# Substitutions in a nanobody against ACOT12

The target is human acetyl-coenzyme A thioesterase (ACOT12).

Target sequence: CIHWDISKQASLSDSNVEALKKLAAKRGWEVTSTVEKIKIYTLEEHDVLSVWVEKHVGSPAHLAYRLLSDFTKRPLWDPHFVSCEVIDWVSEDDQLYHITCPILNDDKPKDLVVLVSRRKPLKDGNTYTVAVKSVILPSVPPSPQYIRSEIICAGFLIHAIDSNSCIVSYFNHMSASILPYFAGNLGGWSKSIEETAASCIQFLENPPDD

Starting nanobody, numbered sequentially rather than by an antibody scheme: QVQLVESGGGLVQAGGSLRLSCAASGRTFSSYAMAWFRRAPGKEREFVAAISWRGGSTFYTDSVKGRFTISRDHAKNTVSLQMNSLRPEDTAVYYCAAQTYKSYYRDEEEYDYWGQGTRVTVSA

Every structure and binding outcome here comes from a computed prediction, not a measurement.

## The nanobody's loops

Q: Trial 1 makes R27F in CDR1, G56S in CDR2 and Y104F in CDR3. The starting nanobody cannot be placed reliably on the target, so the old residues have no assignable contacts. What happens?

A: Predicted binding stays just as poor. The pose remains uncertain, and the starting design remains the baseline.

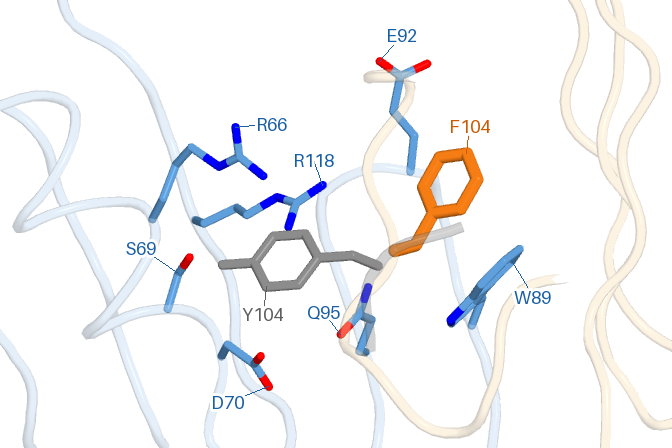
Y104F (old side chain gray, new orange) is shown with target residues in blue, including Arg66, Asp70 and Arg118. Each close-up shows one of several predicted models, with close polar atoms joined by dashes; the text counts only contacts that most of the models share.

Q: Trial 2 makes Q99M, Y101K and D107Y in CDR3, again with no known contacts to lose. How does it fare?

A: The modelled interface is equally poor and still unresolved, so the substitutions are dropped.

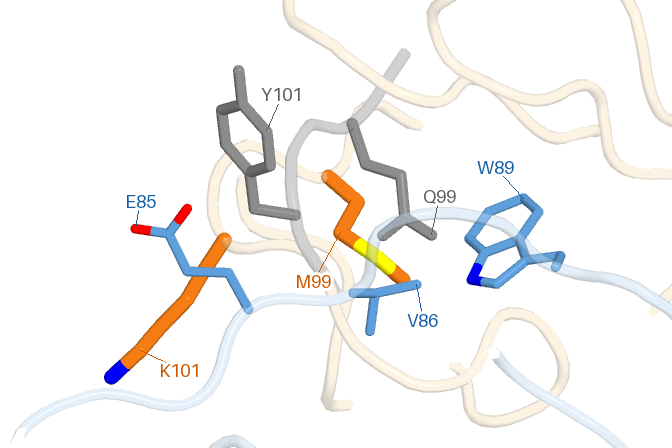
Q99M and Y101K are shown with target Glu85, Val86 and Trp89.

Q: Trial 3 makes S103Y, replacing a small CDR3 residue of unknown contacts with an aromatic one. What follows?

A: Predicted binding is unchanged. No dependable pose emerges, and the binder keeps Ser103.

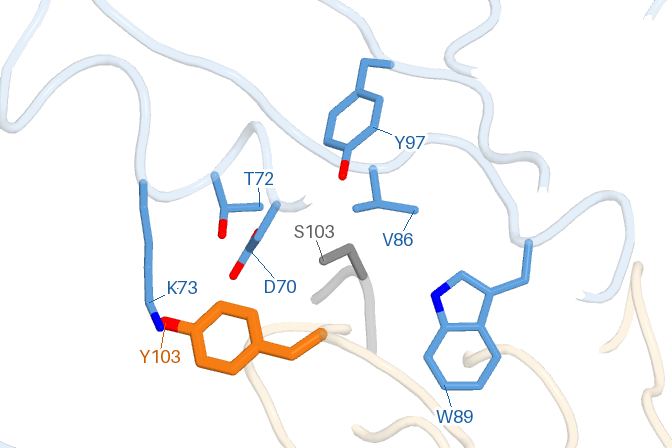
S103Y is shown with target residues including Asp70, Thr72 and Tyr97.

Q: Trial 4 makes Y105W, enlarging a CDR3 ring that has no established partner. Does size matter?

A: The design is predicted to bind as poorly as before. Its placement stays uncertain, and the baseline stands.

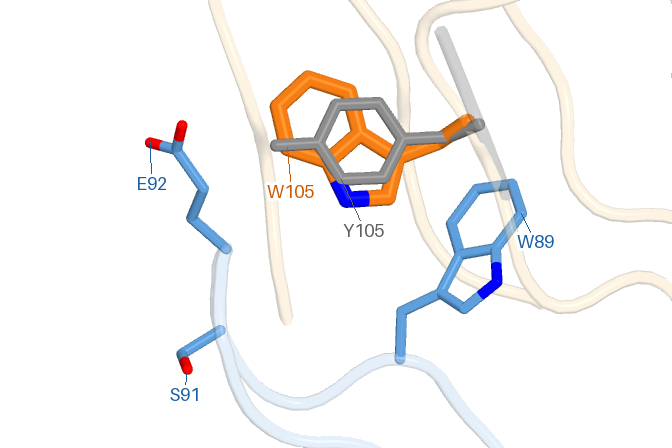
Y105W is shown with target Trp89, Ser91 and Glu92.

Q: Trial 5 pairs R27F with D107Y, replacing two charged residues whose contacts are unknown. What is the result?

A: The pair is predicted to strengthen binding greatly and becomes the baseline. In the pose that emerges, binder Tyr107 rests against Arg66 on a target helix, while binder Phe27 makes no lasting contact. An aromatic ring suits arginine's flat charged group, and Phe27 may shape CDR1. Neither earns sole credit, since each appeared earlier in another combination without effect.

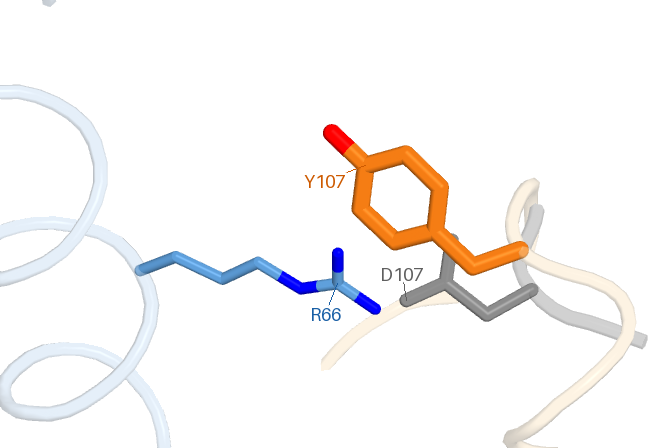
D107Y is shown with target Arg66.

## Around the target's Trp89 strand

Q: Trial 6 makes G56S, Q99M, Y101K and K102R. Binder Gly56 has no stable contact, Gln99 lies against target Trp89, and Tyr101 against target Val86, Asp88 and Trp89. Binder Lys102 makes a backbone hydrogen bond to that same tryptophan. What changes?

A: The modelled interface improves, and all four substitutions carry forward. Binder Ser56 hydrogen-bonds to target Asp88, Met99 and Arg102 preserve their predecessors' contacts, and Lys101 only grazes target Thr72 and Val86.

Elsewhere, binder Arg54 gains a hydrogen bond to the target's Ile87 backbone, Ser103 trades target Asp70 for Gln95 and Arg118, and Tyr104 loses its bond to the target's Arg66 backbone. The new bonds or methionine's greasier packing may help, but no substitution is isolated.

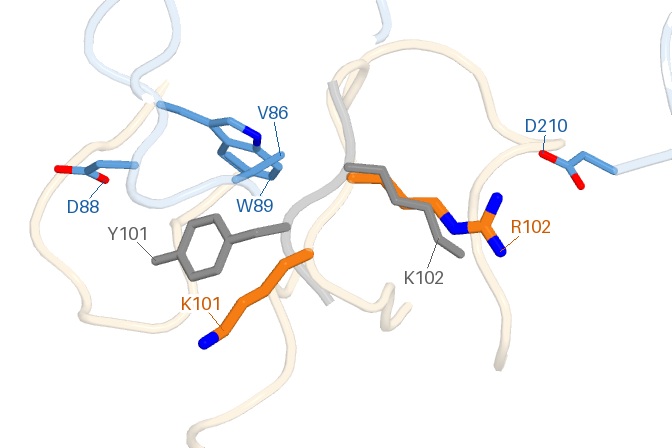
K102R and Y101K are shown with target Val86, Asp88, Trp89 and Asp210.

Q: Trial 7 makes S31D, K101R and R102K. Binder Ser31 has no regular partner, Lys101 grazes target Thr72 and Val86, and Arg102 holds the backbone bond to target Trp89. What is the effect?

A: The set is predicted to be harmless but brings no gain and is dropped. Contacts are unchanged, probably because both basic positions keep their charge and a backbone bond can survive a side-chain swap.

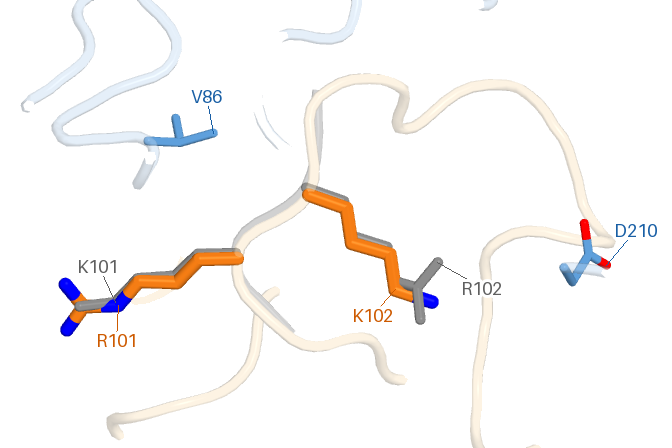
R102K and K101R are shown with target Val86 and Asp210.

Q: Trial 8 makes S52N and Y105W. Binder Ser52, in CDR2, touches target Trp89, and Tyr105 touches target Trp89 and Glu92. How do larger residues fare?

A: This design is predicted to bind worse and is set aside. Both positions keep their packing, and binder Asn52 hydrogen-bonds to target Asp88. Binder Phe59, Ser103 and Tyr104 gain contacts, but Arg54, Ser56 and Ser103 lose bonds to target Ile87, Asp88 and Arg118, respectively. The rearrangement may cost more than it returns, though neither substitution can be blamed alone.

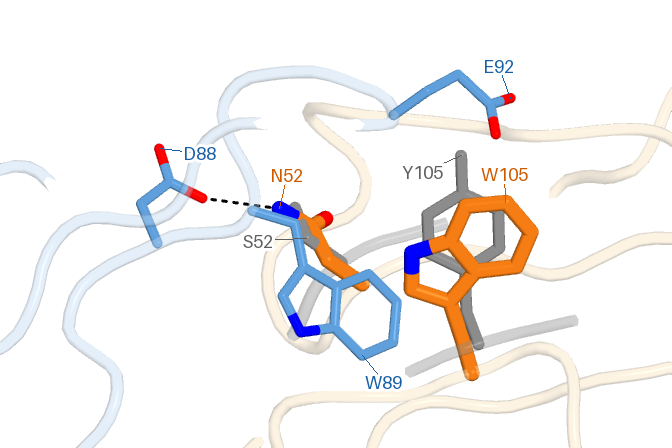
Y105W and S52N are shown with target Asp88, Trp89 and Glu92.

## The flanks of CDR3

Q: Trial 9 makes R106N, Y107M and E109Q. Binder Arg106 forms a salt bridge with target Glu92. Binder Tyr107 leans on target Arg66, with which binder Glu109 forms another salt bridge. What happens?

A: The modelled interface deteriorates sharply, so the baseline stays. No reliable pose remains to show new contacts. Removing two charge pairs and an aromatic contact probably strips away important anchors, although their separate contributions are unknown.

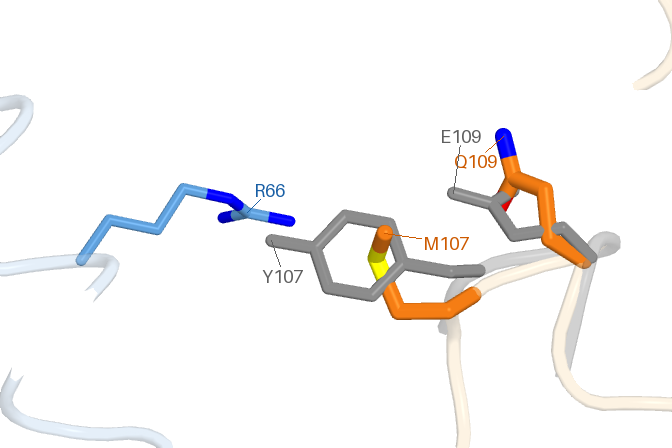
Y107M and E109Q are shown with target Arg66, with the old binder superimposed on the new pose.

Q: Trial 10 makes S31D and T100P, at binder positions that do not consistently touch the target. Does it matter?

A: The pair is predicted to impair binding and is discarded. Neither new residue gains a partner, while binder Tyr105 switches from packing against target Glu92 to hydrogen-bonding with it. The contacts do not explain the loss. Since S31D was tolerated within trial 7, proline's restriction of the CDR3 backbone is a plausible but unproven cause.

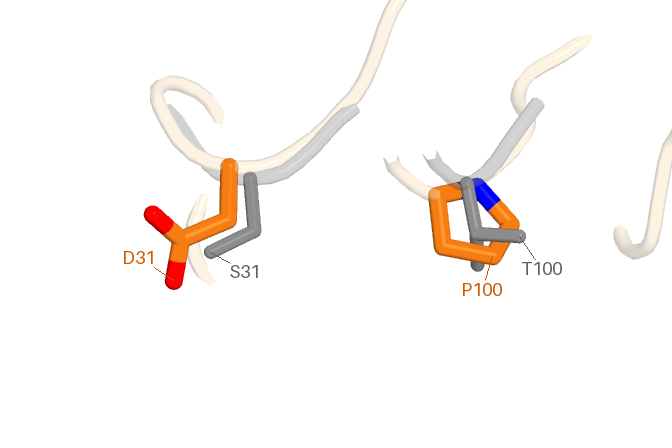
S31D and T100P are shown, with no target residue near enough to draw.

## CDR2 and the middle of CDR3

Q: Trial 11 makes A50T, S52N, K101R and R102K. At target Trp89, binder Ala50 makes glancing contact, Ser52 packs and Arg102 forms its backbone bond. Binder Lys101 brushes target Thr72 and Val86. What results?

A: The set is predicted to improve binding slightly and becomes the baseline. Binder Thr50 and Asn52 both pack against target Trp89, and Asn52 takes over from Ser56 in bonding to target Asp88. Positions 101 and 102 keep their contacts. Binder Phe59 reaches target Val90, and Ser103 returns from target Gln95 and Arg118 to Asp70. Fuller packing by Thr50 may contribute, but it is not tested alone.

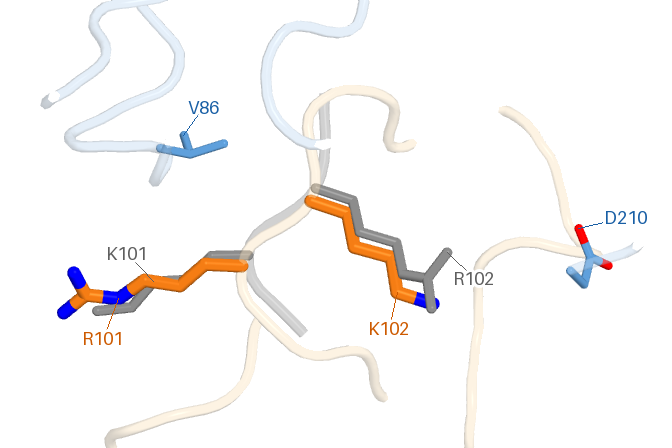
R102K and K101R are shown with target Val86 and Asp210.

Q: Trial 12 makes Y105W alone. Binder Tyr105 currently lies against target Trp89. What does the larger ring do here?

A: Predicted binding is about the same, so tyrosine stays. Binder Trp105 touches target Trp89 and Glu92, Ser57 bonds to target Asp88, and Arg101 pairs with target Glu85, while Phe59 leaves target Val90. Either ring appears to fit, and added contacts need not mean a better interface.

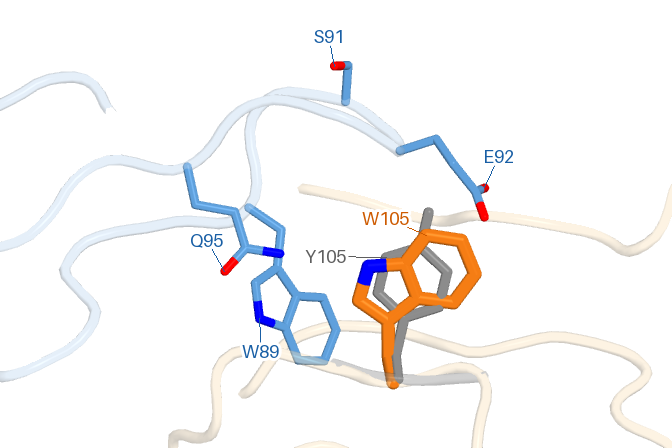
Y105W is shown with target Trp89, Ser91, Glu92 and Gln95.

Q: Trial 13 makes S103T. Binder Ser103 sits against target Asp70 and hydrogen-bonds to it and to target Tyr97. What does an extra methyl group do?

A: It is predicted to strengthen binding and is kept. Binder Thr103 retains those contacts and adds a backbone hydrogen bond to target Trp89, although Tyr104 loses bonds to target Ser69 and Arg118. Threonine's branched side chain probably steadies the loop while preserving the hydroxyl.

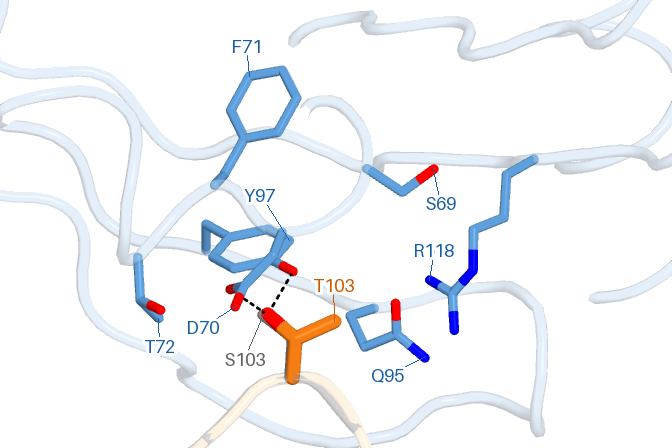
S103T is shown with target residues including Asp70, Gln95, Tyr97 and Arg118.

Q: Trial 14 makes N52I, T103Y and R106H. Binder Asn52 contacts target Asp88 and Trp89, Thr103 bonds to target Asp70, Tyr97 and Trp89, and Arg106 pairs with target Glu92. What follows?

A: The design is predicted to bind far worse and is rejected. It can no longer be placed with confidence. Isoleucine's side chain cannot hydrogen-bond, tyrosine may be too bulky for threonine's site, and histidine is shorter than arginine and mostly neutral. Any of these could contribute.

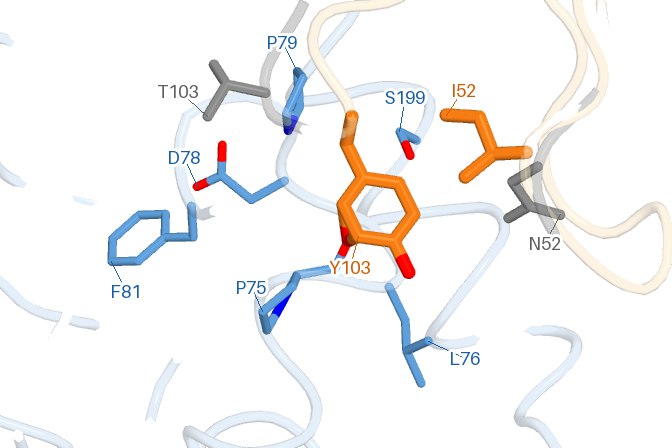
T103Y and N52I are shown with target residues including Pro75, Leu76 and Phe81, with the old binder superimposed on the new pose.

Q: Trial 15 makes T50F and I51F. In this baseline, binder Thr50 and Ile51 only skim target Trp89. How do two aromatic rings fare?

A: They are predicted to be very harmful and are not kept. Binder Phe50 presses against target Trp89, while Phe51 has no persistent contact. Binder Trp53 shifts from target Val86 to Ile87, Arg54 keeps only packing in place of its salt bridge with target Asp88, and Tyr104 leaves target Arg118. The added bulk probably distorts CDR2.

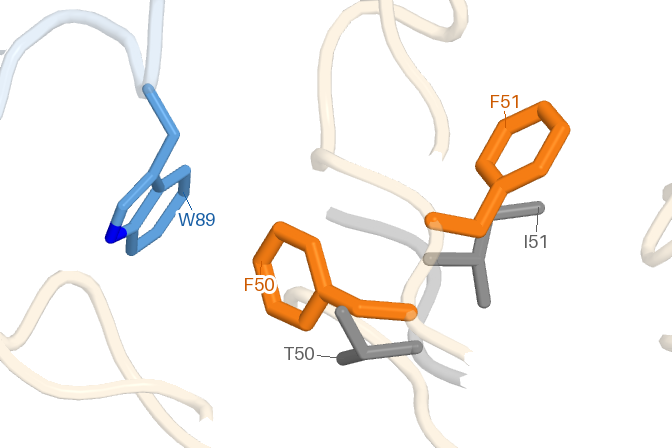
T50F and I51F are shown with target Trp89.

## The whole interface

The best design comes from trial 13 and carries R27F, A50T, S52N, G56S, Q99M, Y101R, S103T and D107Y. It is predicted to bind far better than the start, with moderate confidence in its interface.

Final sequence: QVQLVESGGGLVQAGGSLRLSCAASGFTFSSYAMAWFRRAPGKEREFVATINWRGSSTFYTDSVKGRFTISRDHAKNTVSLQMNSLRPEDTAVYYCAAMTRKTYYRYEEEYDYWGQGTRVTVSA

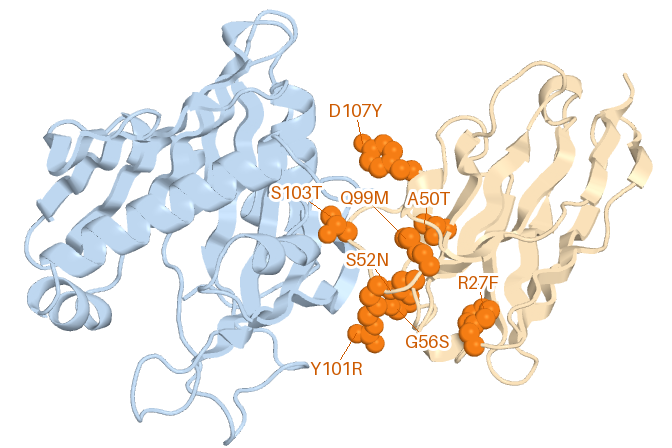
The final complex is shown with the target pale blue, the binder pale orange and side chains that differ from the start as orange spheres.

The predictions favor surrounding target Trp89 with mostly nonpolar and aromatic side chains, here binder Ala33, Trp53, Phe59, Met99 and Tyr105, supported by backbone bonds from positions 102 and 103. Target Asp88 takes hydrogen-bond donors and positive charge, supplied by binder Asn52 and Arg54. Target Asp70 and Tyr97 suit a small hydroxyl-bearing residue at binder position 103, where threonine gives the only gain traced to a single substitution. On the flanks, the models favor binder Tyr107 and acidic Glu109 against target Arg66, and basic Arg106 against target Glu92.

Lysine or arginine appears acceptable at binder positions 101 and 102. Judging from combined substitutions, the predictions disfavor removing the flanking charges, placing proline at 100, or forcing large rings into 50, 51 and 103.